The target is a DUF7674 family protein from Micromonosporaceae.

Target sequence: MTTETEFVQAFVDRFPVLRPDYDDHVEDMGELLPHVIFGVGEGFTDRIVDAYLGDDDPLDWRSVLMFFEEHFDRGDRGIDEVLVTSFLDRLPWSNQPGYDLVDQLPEQLRTRFDLLRPTAGATRDS

Starting nanobody binder, numbered sequentially along the chain: DVQLQASGGGSVQAGGSLRLSCVASQNLSSNDLVGWYRQVPGSQRERVALIFLFFINYAGSVEGRFTISRDNAKNSIYLQMNNLKPEDSAVYYCRAKRRDSYWGQGTQVTVSS

The predicted pose of the binder on its target:
Amino acid sequence: MTTETEFVQAFVDRFPVLRPDYDDHVEDMGELLPHVIFGVGEGFTDRIVDAYLGDDDPLDWRSVLMFFEEHFDRGDRGIDEVLVTSFLDRLPWSNQPGYDLVDQLPEQLRTRFDLLRPTAGATRDS
Amino acid sequence: DVQLQASGGGSVQAGGSLRLSCVASQNLSSNDLVGWYRQVPGSQRERVALIFLFFINYAGSVEGRFTISRDNAKNSIYLQMNNLKPEDSAVYYCRAKRRDSYWGQGTQVTVSS
């Protein structure tokens, strides 16, 4: 088991509302694939953005961001790569709902996000 | 909706090679999960290989022998299968996943000893 798989398991243990999504992913893929569970459409990243946009969502997005910050940039390349490529780089663009979540990113995550998107106002079409 | 058409299956001797192709009816991007799965009758469908963004993943049983690739300009997904073994015999399905999953009709691969 890799450290990024242990990170995802710790994440789901900390935020048990995500357990059904985790279980569906493992059933579908046959194992936990950290980049996929975060970055695929309607994966964890989209779920977090949805929680930010919703009212009274059982997923506490503020605590999620703090959990990610606590694990980010701690010398574990596997965890950092998941958070950079499958979370930060998958956040909404400035012309999409939920972009304001970027303003809520803690310091280390925001610093890395700014390196990924150095041009303000850029849009992405999938 | 995306329609997927898989082809390239057939019968080969152990140690042989096959190349599977899958053509999508719509443009695919690197943000779409694409992959190949296989199924033996009476068993669950299992992941063989997938591509998501820059990430490529193989089932351990095929790593080093199979290579997945994609050509987004041709809306196509490929699986190069080398050094085939009898246990690779199955119906192989291509998949594309955005919000929903779309599956090809399957193509039979039969490897004789």

Every structure and every effect on binding described here is predicted by computation, and none has been measured.

The first variant carries L53V in the binder's CDR2, where the leucine only grazes target T85 and R90. The mutation is predicted to be tolerated, and the starting sequence remains the working design. Valine makes no lasting contact, and the leucine probably had little to lose.

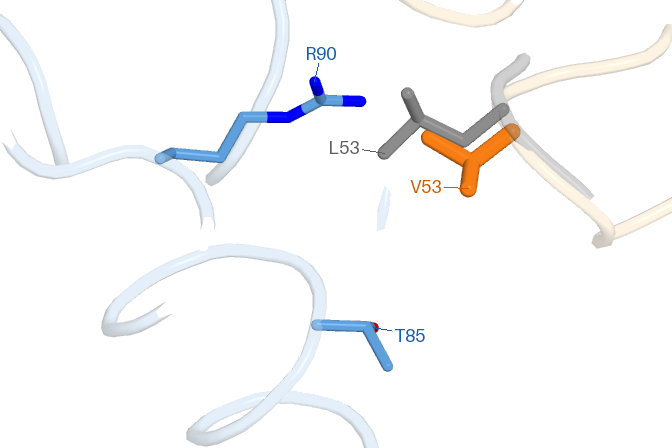
L53V near target T85 and R90, with the old side chain gray, the new one orange and target residues blue. Throughout, dashed lines are the polar contacts of just the one model drawn; the text goes by what most predictions agree on, which may be fewer bonds.

Next door, F52T replaces a CDR2 phenylalanine that lies against target H35, V36, G39 and V40. Predicted affinity falls, and the phenylalanine stays. The variant cannot be placed reliably on the target, perhaps because threonine is too small to cover this largely nonpolar patch.

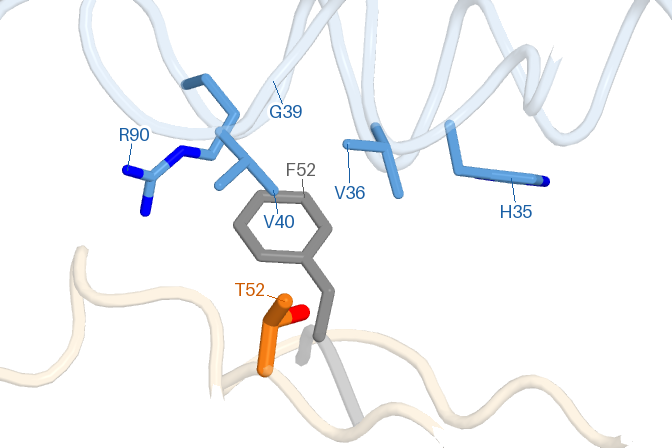
F52T with target H35, V36, G39, V40 and R90.

S29Q changes a CDR1 serine with no regular partner on the target. Predicted affinity is essentially unchanged, so the mutation is not adopted. Glutamine finds no partner either. Elsewhere, binder N31 comes to rest on target R90 while binder R47 stops packing against target E31.

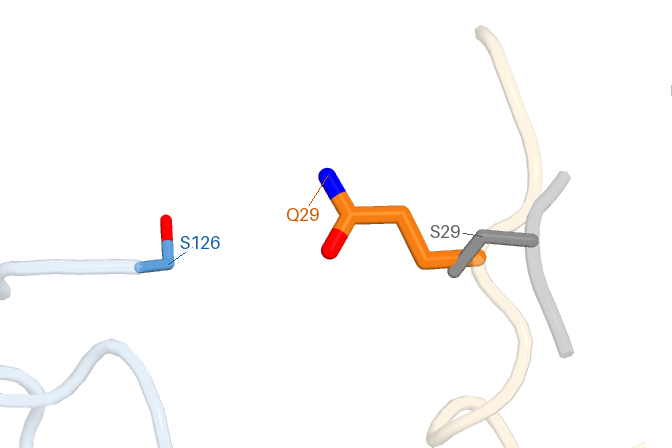
S29Q with target S126.

In CDR3, R95G removes an arginine that forms a salt bridge with target D28. This is predicted to be severely damaging and is discarded. No dependable complex emerges. The charge pair may be an anchor, although glycine could also loosen the base of the loop.

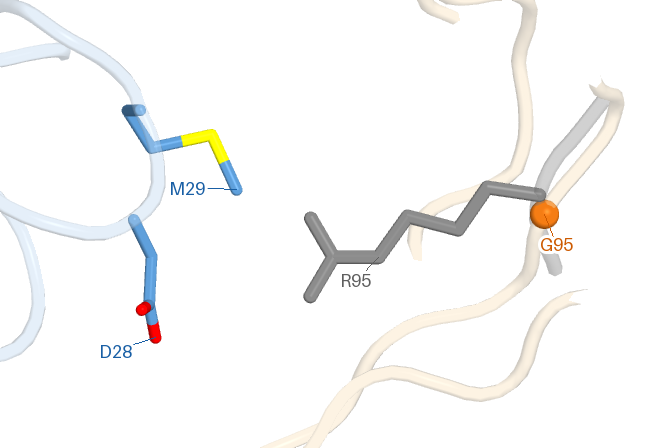
R95G with target D28 and M29.

Binder mutations L33V and F52D come together. The CDR1 leucine touches target V36, and F52 covers the patch from H35 to V40. Predicted affinity falls steeply, and neither is kept. The binding arrangement becomes uncertain. A charged aspartate seems ill suited to a nonpolar surface, but the shorter valine may share the blame.

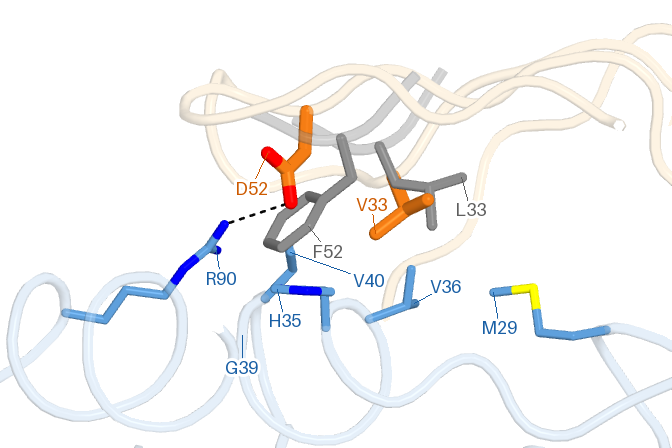
F52D and L33V with target M29, H35, V36, G39, V40 and R90.

Another variant pairs F55P in CDR2 with K97S in CDR3. The phenylalanine rests on target H35 and V36, while the lysine just brushes V40. The pair is predicted to be very damaging, leaving the working design as it was. There is no trustworthy placement to inspect. Proline removes an aromatic ring and constrains the backbone, but its effect cannot be separated from the serine's.

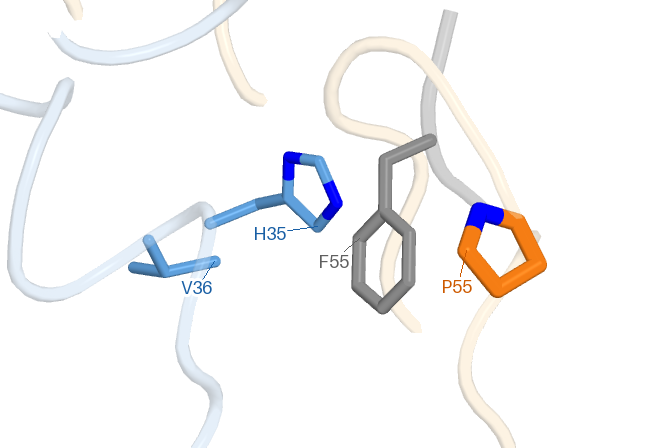
F55P with target H35 and V36.

F52Y adds a hydroxyl to the binder ring that covers target H35, V36, G39 and V40. The mutation is predicted to be advantageous and enters the working design. Tyrosine preserves that packing and hydrogen bonds to target R90 and the backbone of G39, while binder L33 now also reaches V40. The likely benefit is polar contact gained without giving up the ring.

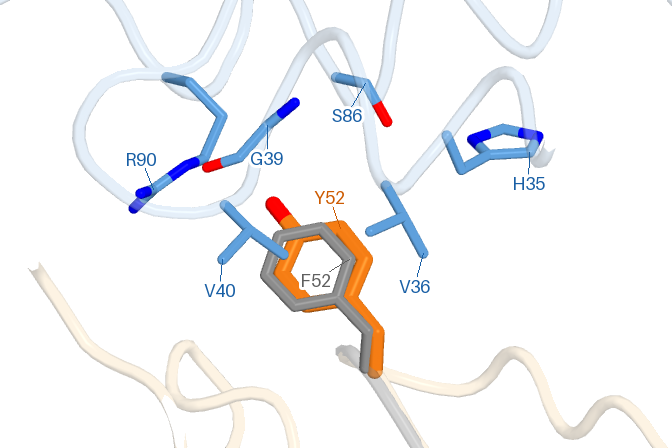
F52Y with target H35, V36, G39, V40, S86 and R90.

The next variant combines N57S in CDR2 with R99Y in CDR3. The asparagine touches the target's L33, and the arginine packs against target E42 and forms a salt bridge with it. Predicted affinity rises, and both mutations are carried forward. Serine keeps the L33 contact and hydrogen bonds to target E31, while tyrosine trades the salt bridge for packing on G41 and E42. Binder Y37 also gains a hydrogen bond to the backbone of target D28, and binder R98 bonds to target G41, backbone to backbone. The interface may fit more closely overall, but neither mutation can be credited alone.

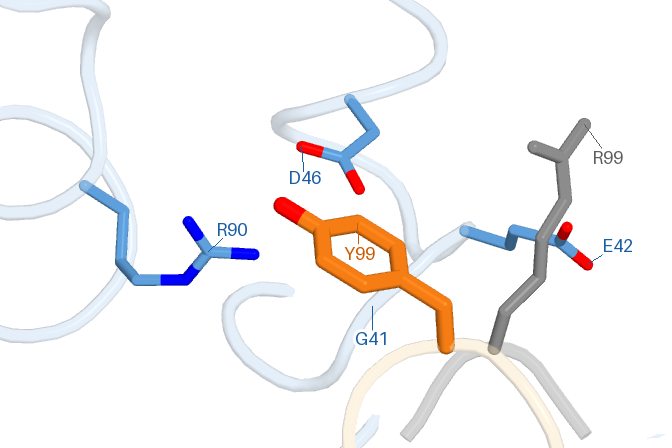
R99Y with target G41, E42, D46 and R90.

F54K puts lysine in place of a CDR2 phenylalanine that has no consistent contact with the target. With a rise in predicted affinity, this variant becomes the working design. The lysine forms a salt bridge with target E81, which suggests that an idle hydrophobic position now supplies a useful charge.

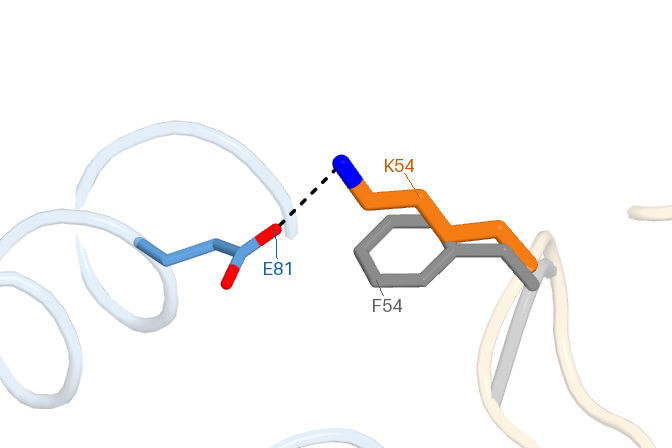
F54K with target E81.

Beside it, F55R replaces the binder phenylalanine that now lies against target H35 and E81. The change is predicted to be damaging and is dropped. Arginine packs on H35, hydrogen bonds to it and forms a salt bridge with E81, but binder K54 loses its own bridge to that glutamate. The neighboring positive charges appear to compete, so the ring is given up for little return.

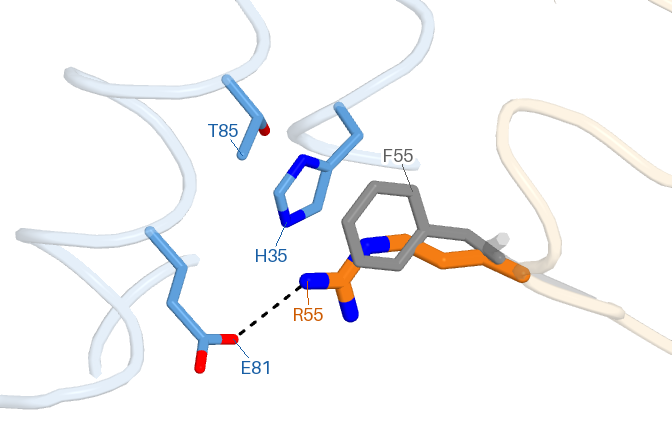
F55R with target H35, E81 and T85.

In CDR1, N31W enlarges an asparagine that skims target R90. Predicted affinity falls, so asparagine is retained. Tryptophan finds no stable contact, and the interface shifts. Binder D32 pairs with target R90, binder Y37 hydrogen bonds to D28 and binder L50 meets M29, while binder L33 leaves V36. Losing that central packing may outweigh the gains.

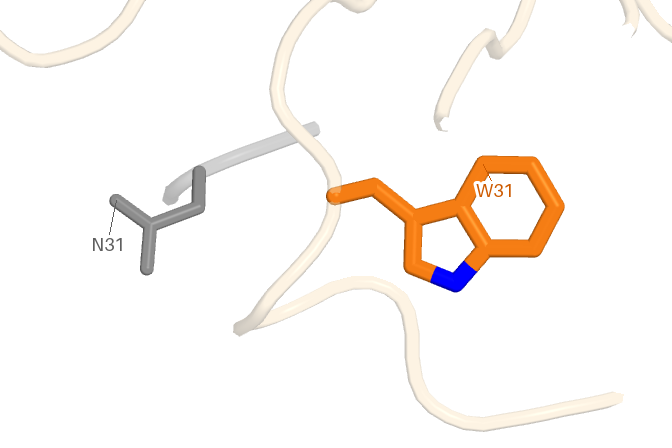
N31W, with the old binder overlaid on the new pose and no target residue close enough to be drawn.

N31Q is then tried with Y52L. Binder N31 lightly touches target R90, while Y52 covers H35, V36, G39 and V40 and bonds to the G39 backbone. A large drop in predicted affinity rules the pair out. Glutamine touches target R124, and leucine loses both H35 and the hydrogen bond. Binder R47 and L50 gain packing on target L33 and M29, respectively, but binder Y37 loses its bond to the D28 backbone. Loss of the ring is a plausible cause, though it is not isolated here.

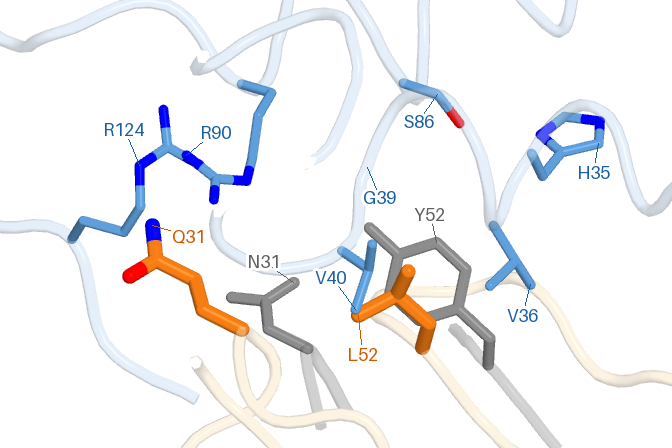
Y52L and N31Q with target H35, V36, G39, V40, S86, R90 and R124.

Y52F with Y99N alters the binder tyrosine that bonds to target G39 and the one lying on target G41 and E42. The combination is predicted to be tolerated, and the working design keeps both tyrosines. Phenylalanine covers the same patch without the hydrogen bond, asparagine touches only E42, and binder Y37 loses its bond to the D28 backbone. The ring at 52 therefore seems to matter more than its hydroxyl, although the paired mutations could offset each other.

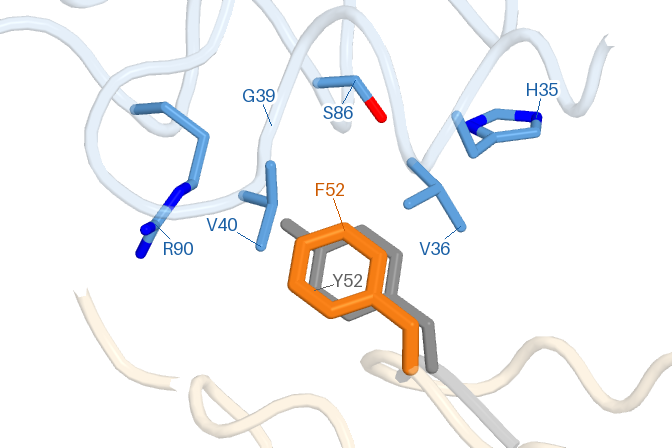
Y52F with target H35, V36, G39, V40, S86 and R90.

L33V now appears with F55N. The binder leucine packs against target M29, V36 and V40, and the phenylalanine against H35 and E81. Predicted affinity falls sharply, and both mutations are set aside. Valine no longer reaches M29, and asparagine keeps only H35. Binder K97 picks up packing on target M29 and a salt bridge with D28, but the binder loses the Y37 and R47 backbone hydrogen bonds to D28 and M29, along with the K54 salt bridge. Shrinking both side chains together may unsettle the whole interface.

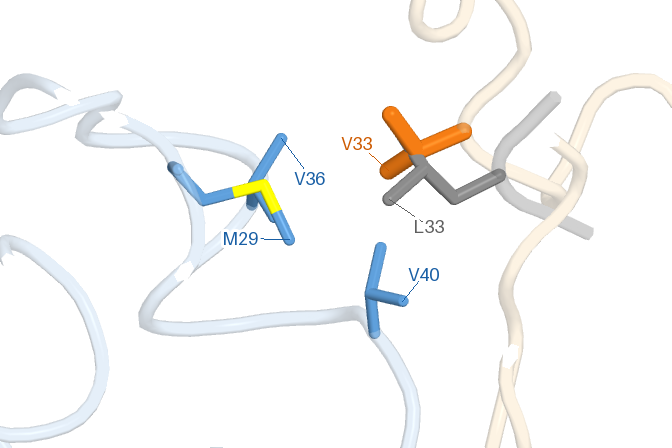
L33V with target M29, V36 and V40.

On its own, L33I changes the shape but not the size of the binder residue touching target M29, V36 and V40. This is predicted to be damaging, and leucine stays. Like valine, isoleucine holds V36 and V40 but misses M29. Both branch close to the backbone, which may suit this space less well.

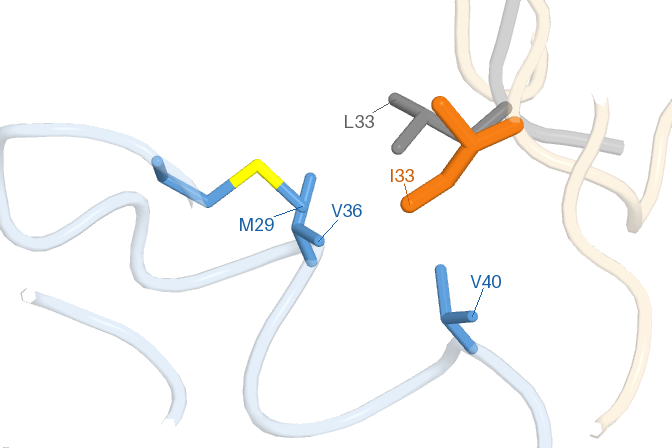
L33I with target M29, V36 and V40.

K97L exchanges the CDR3 lysine resting on target V40 for leucine. Predicted affinity goes down, and the mutation is not kept. Leucine still packs on V40, so the contacts do not explain the loss. A positive charge may simply be helpful near this acidic target.

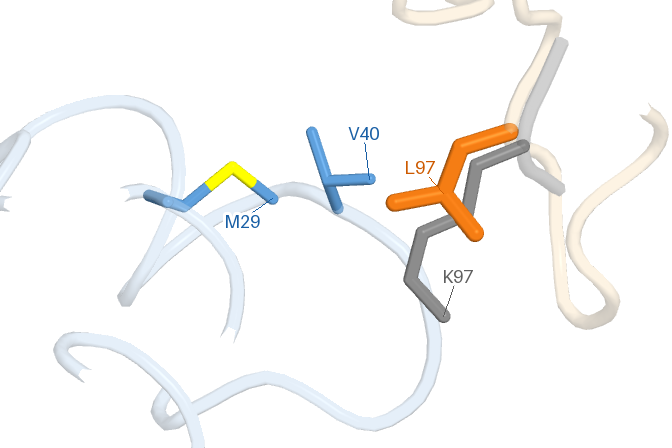
K97L with target M29 and V40.

Y52D places aspartate where the binder's tyrosine covers target H35, V36, G39 and V40 and bonds to the G39 backbone. The mutation is predicted to be highly damaging, so tyrosine remains. The complex can no longer be modelled with confidence, probably because a short, charged side chain cannot replace a ring on this surface.

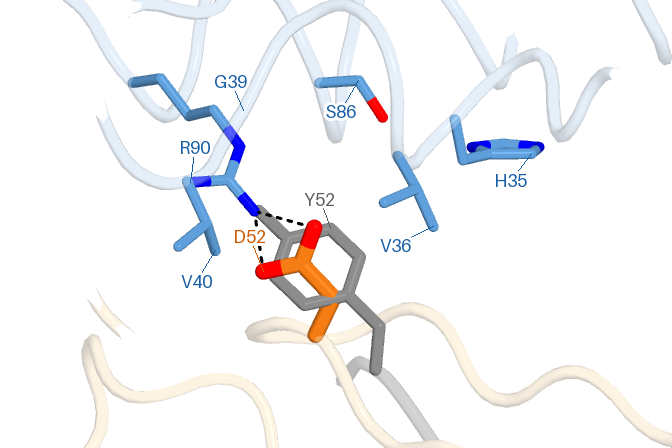
Y52D with target H35, V36, G39, V40, S86 and R90.

The best design overall carries F52Y, F54K, N57S and R99Y. Its predicted affinity is far above that of the starting nanobody, and its interface is modelled with moderate confidence. The hydrogen bonds seen earlier from binder Y52 to target R90 and from binder S57 to target E31 do not persist in it.

Final sequence: DVQLQASGGGSVQAGGSLRLSCVASQNLSSNDLVGWYRQVPGSQRERVALIYLKFISYAGSVEGRFTISRDNAKNSIYLQMNNLKPEDSAVYYCRAKRYDSYWGQGTQVTVSS

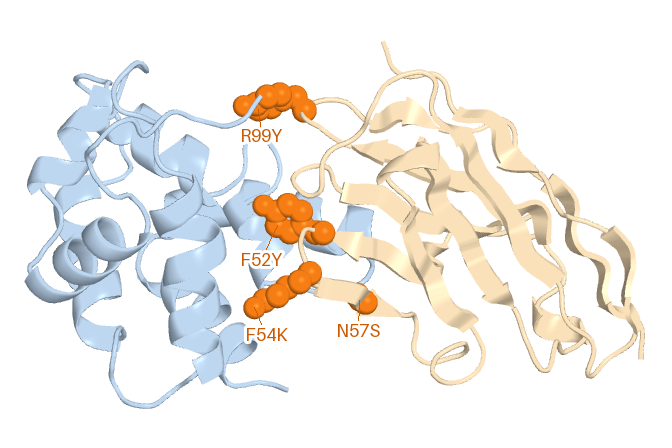
The final complex, with the target pale blue, the binder pale orange and side chains that differ from the start as orange spheres.

The predictions favor a binder that covers the target's nonpolar patch and meets the surrounding acids with positive charges. At the center, they prefer an aromatic ring at binder 52 over target H35, V36, G39 and V40, leucine at binder 33 reaching M29, V36 and V40, and phenylalanine at binder 55 against H35 and E81. Around these, binder R95, R47 and K54 pair with target D28, E31 and E81, respectively, although R47 was never varied. Lysine is preferred to leucine at binder 97, while binder S57 and Y99 have support only as a pair. The tested changes at binder 29 and 53 make little difference.

The predictions disfavor small or acidic residues at binder 52, branching near the backbone at 33, tryptophan at 31, removal of R95, and an arginine at 55 that competes with K54 for the same target glutamate.